# Substitutions in a minibinder against osmotically-inducible protein Y

The target was osmotically-inducible protein Y from Methylophilaceae, possibly a single domain of it.

Target sequence: MHRSTKTNIISSVITILLGAAASGAWAVSISEELNQSPDVKQFHELDVNNDGHLTQTEASRDSFYTKEHFNAADKNKDGKLTQQEYSDYKTAQQKKEVGRVVDDTTITTKVKANILKEEGFKGLQVGVETYKGVVQLSGFVSTKAQIQRAGEIAKAVEGVKSVKNNLNVKN

Starting minibinder: DDDDGGDDDDVVDLIYRLIDKMEEIVGEALDDFRSSGGSKAAFARDLQERARERLSEEEMEFYQDPNFQKIIVLLIRLQLQQQQQ

In silico complex, binder last:
Amino acid sequence: MHRSTKTNIISSVITILLGAAASGAWAVSISEELNQSPDVKQFHELDVNNDGHLTQTEASRDSFYTKEHFNAADKNKDGKLTQQEYSDYKTAQQKKEVGRVVDDTTITTKVKANILKEEGFKGLQVGVETYKGVVQLSGFVSTKAQIQRAGEIAKAVEGVKSVKNNLNVKN
Amino acid sequence: DDDDGGDDDDVVDLIYRLIDKMEEIVGEALDDFRSSGGSKAAFARDLQERARERLSEEEMEFYQDPNFQKIIVLLIRLQLQQQQQ
């Protein structure tokens, strides 16, 4: 009887295809979010003694709540988190991350557009990535002058803190 | 909006409008997922198909951007939290 084996093979094939066809971290991230309990339910699961509060130890079972995050969320500094403190701090940090991602995506878009506008860069494939205002350039250009110019274009974009210029000349 | 800051405001506005579109798409996909008892693996494909139907080719480039994908994951998280009142 191969029903259990057939079920495991189908599940394994789906997992492999998602990991290989889509960025594996992306598909795994979606699955992890679908498995998470809502904050209210998760709070109650962490509150093992049902006293309506989380100690630092209890909260730390949620990987989001490092010691630093716990201390920041503990507004009244009593060493415990209420359900409201637990949820409010997580939501605020998530919104802050959205803002950072919007800023970095905007920078990437502008750097790419400004390089494509520059004479001589048409047809070149310059890779642009941004994290926390640090722009990384990669790929190949025709001349050393183009390496320097692409770096100058990237640096001029508002919000760019620094440029890691990994472009190379291809002859 | 009376700001005539040009390209900077246009790109930020585009990204936030795209986030609004994705919030709607994620909500619809989550509603179907919860109603059907669906597979977690199928959800990612369903989300991508919904995005392809509603987003332009330019907007789909953002969908494939790793930074923007973090926003999509956060939208899923936030909407799951809203459903437990």
């Amino acid at each position: 009887m191969h029903r259990s084996t057939k079920t495991n093979i189908i599940s394994s094939v789906i997992t492999i295809l998602l990991g290989a066809a889509a960025s594996g971290a992306w598909a795994v991230s979606i699955s992890e979010e679908l498995n998470q309990s809502p904050d209210v339910k998760q709070f109650h699961e962490l509150d093992v003694n049902n006293d309506g509060h989380l100690t630092q130890t209890e909260a730390s079972r949620d990987s989001f709540y490092t010691k630093e995050h716990f201390n920041a969320a503990d507004k009244n500094k009593d060493g415990k988190l209420t359900q409201q403190e637990y949820s409010d701090y997580k939501t605020a940090q998530q919104k802050k991350e959205v803002g950072r991602v919007v800023d970095d995506t905007t920078i990437t878009t502008k750097v790419k557009a400004n390089i494509l506008k520059e004479e001589g860069f048409k047809g070149l494939q310059v890779g642009v990535e941004t994290y926390k205002g640090v722009v990384q350039l990669s790929g190949f250009v025709s001349t050393k002058a183009q390496i320097q110019r692409a770096g100058e274009i990237a640096k001029a974009v508002e919000g760019v803190k620094s440029v890691k210029n990994n472009l190379n000349v291809k002859n | 909006d009376d700001d005539d800051g040009g390209d900077d405001d246009d790109v930020v506005d585009l990204i936030y409008r795209l986030i609004d579109k994705m919030e709607e798409i994620v909500g619809e996909a989550l509603d179907d997922f919860r109603s059907s008892g669906g597979s977690k693996a199928a959800f990612a494909r369903d989300l991508q198909e919904r995005a392809r139907e509603r987003l332009s080719e330019e907007e789909m480039e953002f969908y494939q951007d790793p930074n923007f994908q973090k926003i999509i994951v956060l939208l899923i998280r936030l909407q799951l939290q809203q459903q437990q009142q």

All structures and outcomes below were computed, and none was measured in an experiment.

## Trial 1: F43N

Model output for F43N indicated impaired binding to the target. Phe43, in the binder's second helix, had rested against target Ile30 and Leu34, one helical turn apart. With asparagine, the binder could not be placed reliably. A small polar amide was probably a poor replacement for an aromatic ring on this hydrophobic patch.

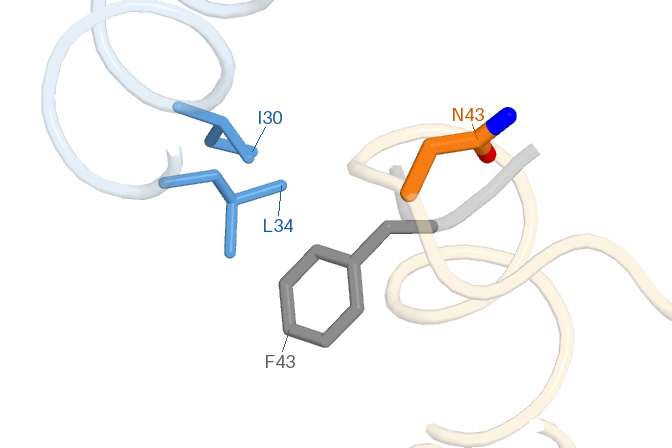
F43N overlaid on the earlier pose near target Ile30 and Leu34, with the old side chain gray, the new one orange and target residues blue. The close-ups each come from a single predicted structure, whose polar contacts are dashed; the discussion ignores those that don't recur across predictions.

## Trial 2: K40L and R45Y

The predicted interaction of the K40L and R45Y variant lost strength against the baseline, the best design so far. In binder helix 2, Lys40 had lain against target Leu34 and Asn35, while Arg45 had no stable partner. The variant yielded no dependable pose. Both substitutions removed a positive charge, and their effects could not be separated.

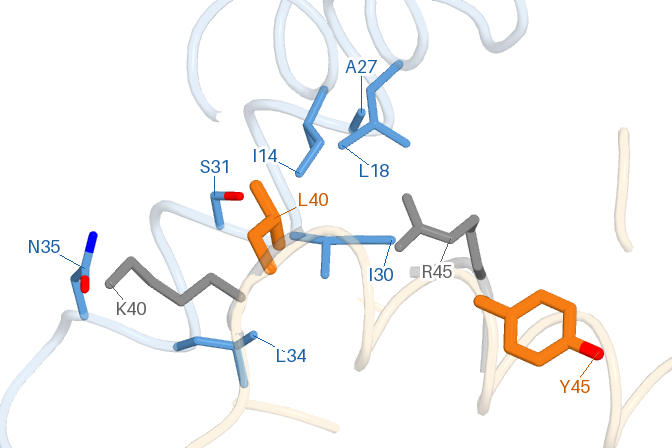
K40L and R45Y overlaid on the earlier pose, with target residues including Ile14, Leu18, Leu34 and Asn35.

## Trial 3: F62R

The F62R variant was thought to leave the binder less able to bind the target. Phe62, in binder helix 3, had covered target Thr105 and Thr109, and with arginine the arrangement of the complex became uncertain. Threonine's methyl group offers nonpolar surface, which may have suited a ring better than a flexible, charged chain.

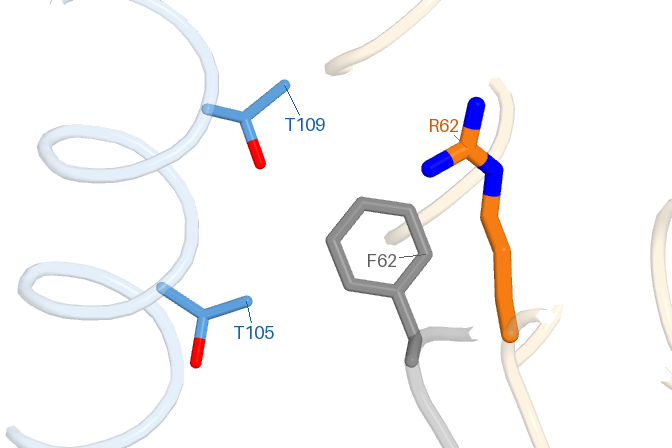
F62R beside target Thr105 and Thr109.

## Trial 4: R45Q

With R45Q, binding to the target held steady, per the model. Neither arginine nor glutamine made a lasting target contact from this helix 2 position. The charge thus seemed dispensable, although that did not reveal whether the bulkier tyrosine had been tolerated in trial 2. The baseline kept Arg45.

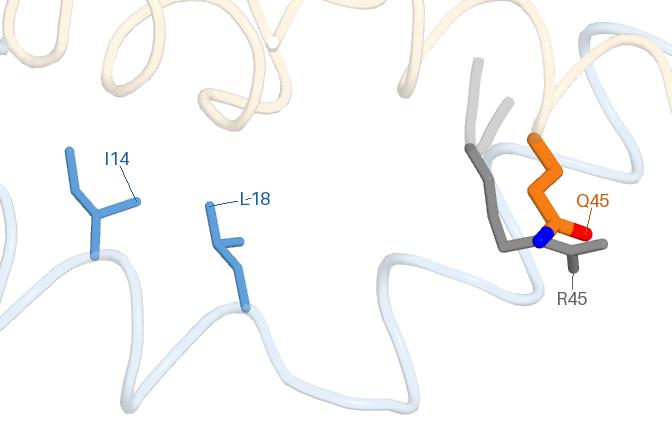
R45Q with target Ile14 and Leu18.

## Trial 5: D8A

Predicted affinity for the D8A variant stayed about the same. Asp8, in binder helix 1, had formed a salt bridge with target Lys110 but also sat near the like-charged target Glu158. Alanine gave up both the attraction and the repulsion, which may have roughly cancelled. Elsewhere, binder Gln81 gained a hydrogen bond to the backbone of target Asp39. The substitution was not kept.

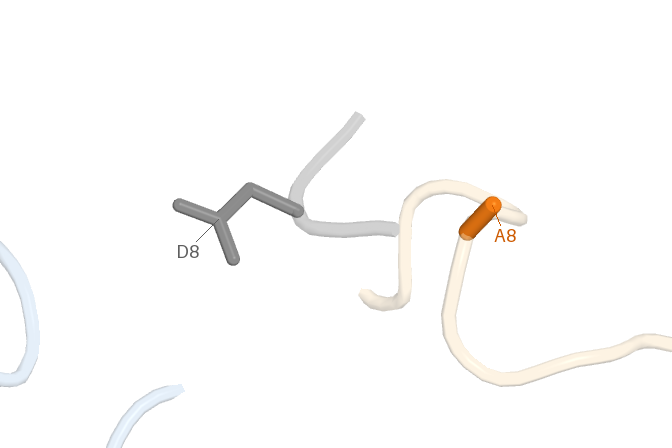
D8A with the old binder overlaid on the new pose, where no target residue was close enough to draw.

## Trial 6: I76T

Given I76T, the binder was expected to bind the target much as before. Ile76, in helix 4, had touched target Ile30, and threonine, also branched at the beta carbon, preserved that contact. The pose moved, and binder Asn67 took over from Phe62 against target Thr105. The baseline retained isoleucine.

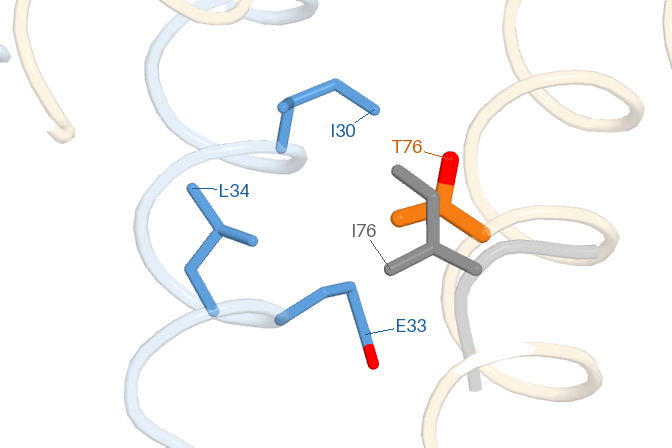
I76T near target Ile30, Glu33 and Leu34.

## Trial 7: L80M

Model output for L80M showed essentially unaltered binding. Methionine leaned on target Leu34 from binder helix 4, just as leucine had. Exchanging one medium-sized nonpolar side chain for another apparently offered the target nothing new, and the baseline stood.

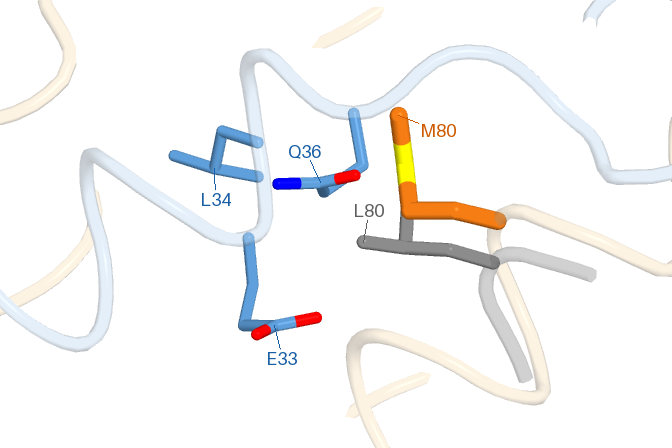
L80M near target Glu33, Leu34 and Gln36.

## Trial 8: I19W

The modelled interaction of the I19W variant was weaker than that of the baseline. Ile19, in binder helix 1, had only grazed target Val102, and tryptophan left the complex without a trustworthy pose. The large indole may have crowded the interface or the binder's own helices. A light contact did not necessarily mean spare room.

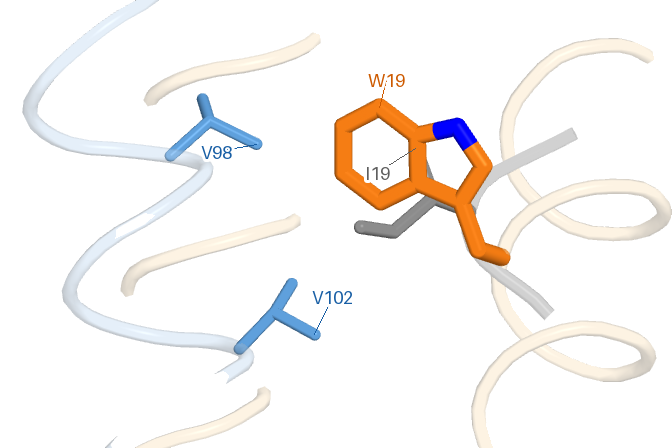
I19W near target Val98 and Val102.

## Trial 9: Q69V

The Q69V variant was judged by the model to be less able to bind the target. Gln69, in binder helix 4, had lain against target Trp26, and no convincing complex emerged with valine. Although more hydrophobic, valine is shorter and less favorable in a helix, so it may have failed to reach the ring or unsettled the local structure.

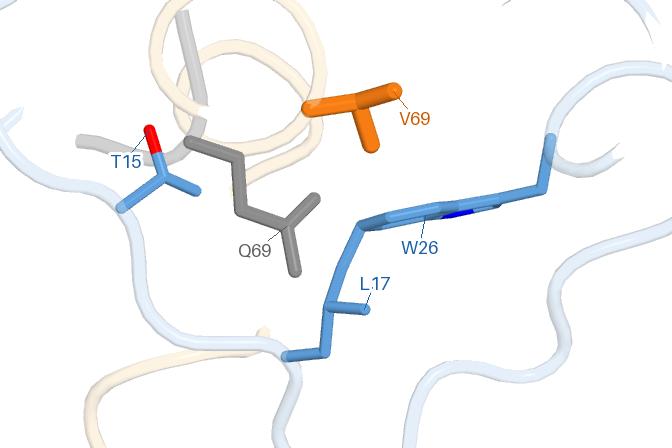
Q69V with target Thr15, Leu17 and Trp26.

## Trial 10: V73L

With V73L, binding to the target rose, per the model. Val73, in binder helix 4, had contacted target Trp26 and Glu33. Leucine kept both and also reached target Ser29 and Ile30, although binder Leu74 lost touch with target Glu97. The longer side chain probably filled the space along this helix face more completely. V73L entered the baseline.

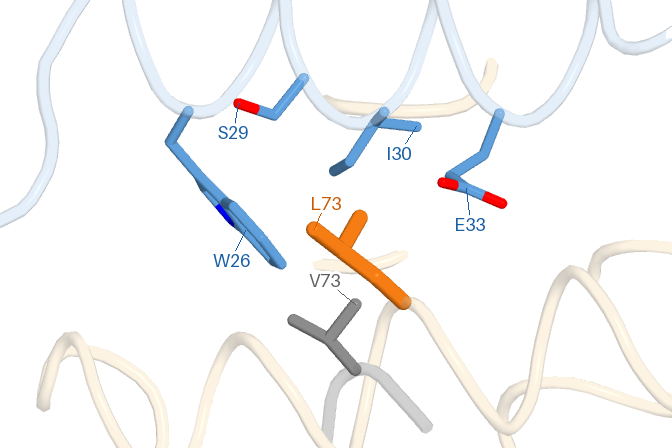
V73L against target Trp26, Ser29, Ile30 and Glu33.

## Trial 11: D8A and E58D

Predicted affinity for the D8A and E58D variant was little changed. Ala8 again gave up the salt bridge to target Lys110, and merely brushed that residue, Thr106 and Glu158. In binder helix 3, Glu58 had been just within reach of target Thr7 and Ile14, whereas the shorter aspartate made no persistent contact. Both positions appeared peripheral, and neither substitution was retained.

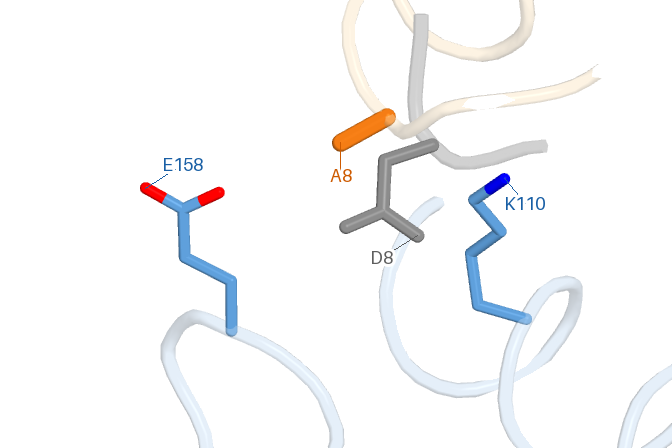
D8A with the old binder overlaid on the new pose, near target Lys110 and Glu158.

## Trial 12: L80R

Given L80R, the binder was expected to bind the target better. Arginine preserved leucine's contact with target Leu34 and, as the pose shifted, added hydrogen bonds to the backbone of target Glu33, Leu34 and Gln36. Carbonyl oxygens are often left exposed where a helix gives way to a loop. Arginine can donate hydrogen bonds to them while leucine and methionine side chains cannot, which plausibly explained the difference from trial 7. L80R was carried forward.

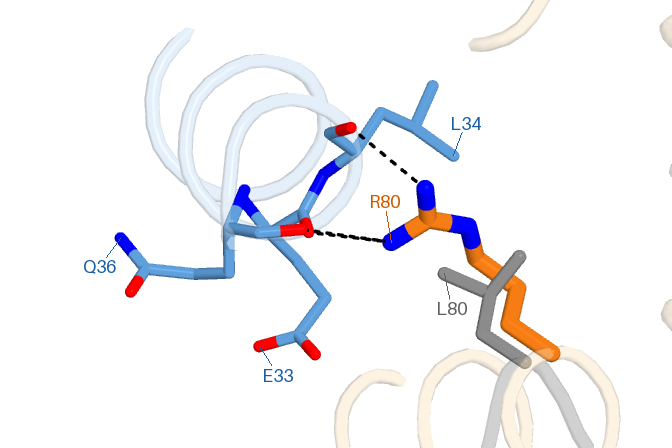
L80R beside target Glu33, Leu34 and Gln36.

## Trial 13: D3S

Model output for D3S suggested no real change in binding. Near the binder's N-terminus, neither aspartate nor serine engaged the target consistently. The pose moved, but this charge seemed to matter little, and Asp3 stayed in the baseline.

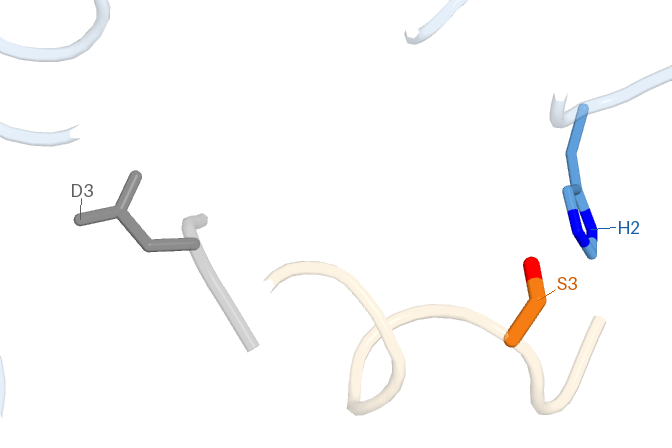
D3S with the old binder overlaid on the new pose, near target His2.

## Trial 14: Q84M

The computed interaction of the Q84M variant kept roughly the strength of the baseline. At the end of binder helix 4, glutamine and methionine both rested on Pro38 in a target loop, despite a shift in pose. Extra hydrophobicity brought no evident benefit, and the substitution was set aside.

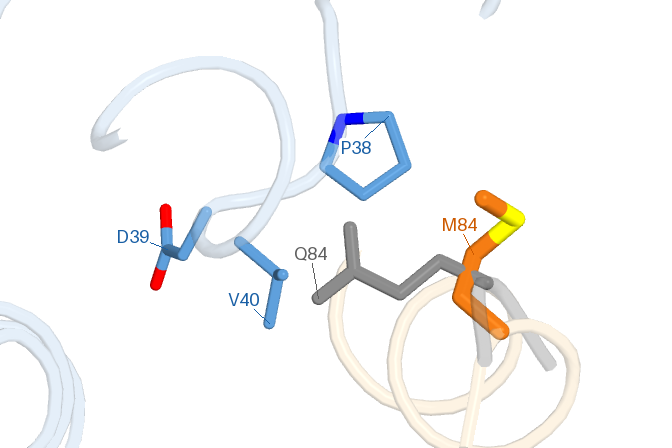
Q84M near target Pro38, Asp39 and Val40.

## Trial 15: L47V

The L47V variant was predicted to be far less able to bind the target. Leu47, in binder helix 2, had made only glancing contact with target Ile30, yet valine left no credible pose. That contact did not explain so large a loss. Leucine may instead have supported the binder's own core, holding neighbors such as Phe43 in place.

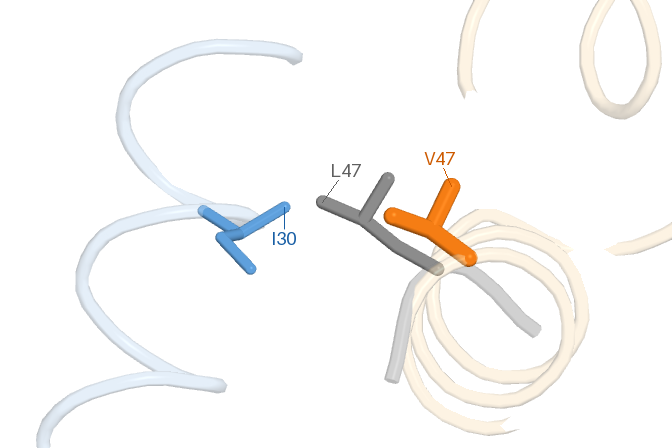
L47V overlaid on the earlier pose near target Ile30.

## Trial 16: Q81N

With Q81N, modelled binding to the target rose. Gln81, in binder helix 4, had already touched and hydrogen-bonded to target Asp39. In a shifted pose, asparagine did the same and also bonded to that residue's backbone. Being one methylene shorter, it may have positioned its amide better, with less flexibility to lose on binding. Q81N joined the baseline.

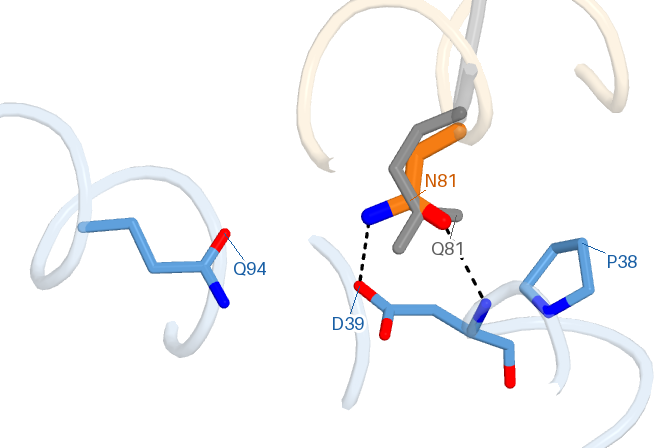
Q81N with target Pro38, Asp39 and Gln94.

## Trial 17: F68H

Predicted affinity for the F68H variant went down. Phe68, in binder helix 4, had skimmed target Val101 and Thr105, whereas histidine pressed against Thr105 and hydrogen-bonded to it. Binder Gln48, Ile76 and Arg77 also gained contacts, with target Trp26, Ile30 and Gln94 respectively. However, binder Tyr63 lost its hydrogen bond to target Trp26, and binder Leu73 lost its packing on the same residue. Those losses may have outweighed the gains, and Phe68 was kept.

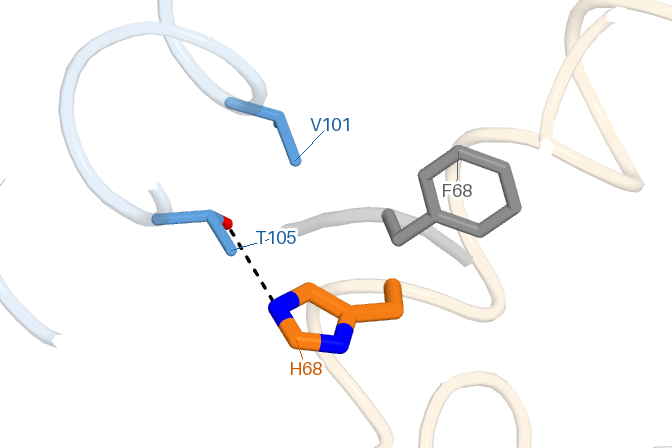
F68H near target Val101 and Thr105.

## Trial 18: L78I and Q84S

Given L78I and Q84S, both in helix 4, the binder was expected to bind the target better. Leu78 had contacted target Thr91 and Gln94, and isoleucine kept only Gln94. Gln84 had by now been touching target Pro38 and Val40 and hydrogen-bonding to the Val40 backbone, while serine kept only Pro38. Binder Arg77 regained packing against target Gln94. These contacts did not readily explain the improvement, and neither substitution could be credited alone. Both were carried forward.

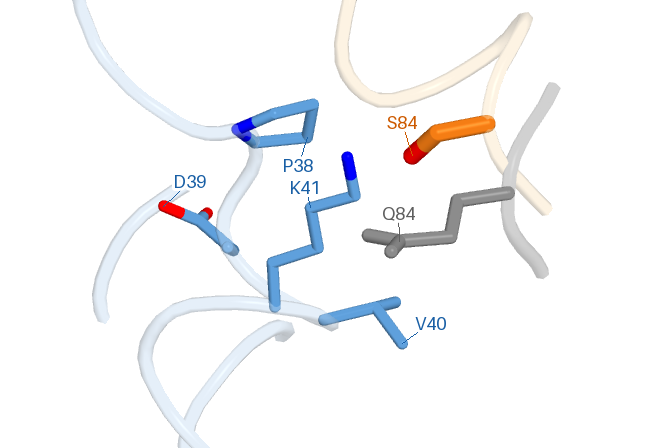
Q84S near target Pro38, Asp39, Val40 and Lys41.

## The final design

The best design overall carried V73L, L78I, L80R, Q81N and Q84S, all in helix 4, and its predicted binding was far better than that of the starting minibinder.

Final sequence: DDDDGGDDDDVVDLIYRLIDKMEEIVGEALDDFRSSGGSKAAFARDLQERARERLSEEEMEFYQDPNFQKIILLLIRIQRNQQSQ

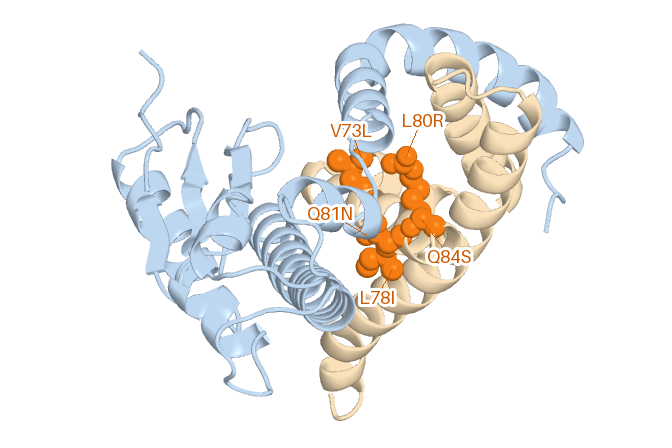
The whole final complex, with the target pale blue, the binder pale orange and side chains that differ from the start shown as orange spheres.

## What the target wanted from a binder

The predictions favored hydrophobic coverage of the target helix bearing Trp26, Ile30 and Leu34, with phenylalanine at binder position 43 and leucine at 73. Target Trp26 also met binder Gln69 and Ile72 and hydrogen-bonded to Tyr63. Just beyond this helix, the model preferred well-placed hydrogen-bond donors: Arg80 for the target backbone at Glu33, Leu34 and Gln36, and Asn81 for target Asp39. Binder Arg77 formed a salt bridge with target Glu33, though it was never varied.

A second target surface, from Val98 to Thr109, was met mainly by nonpolar binder residues, including Val11, Ile15, Phe62, Ile71 and Leu74. Of these, only Phe62 was tested. Ile78 and Ser84 were favored as a pair, while binder positions 3, 8, 45, 58 and 76 tolerated certain substitutions without benefit.

The predictions argued against the polar or charged replacements tried for Phe43, Phe62 and Phe68, against tryptophan at 19, and against combining K40L with R45Y. They also disfavored valine at 69 and above all at 47, where a residue that scarcely met the target appeared important to preserve.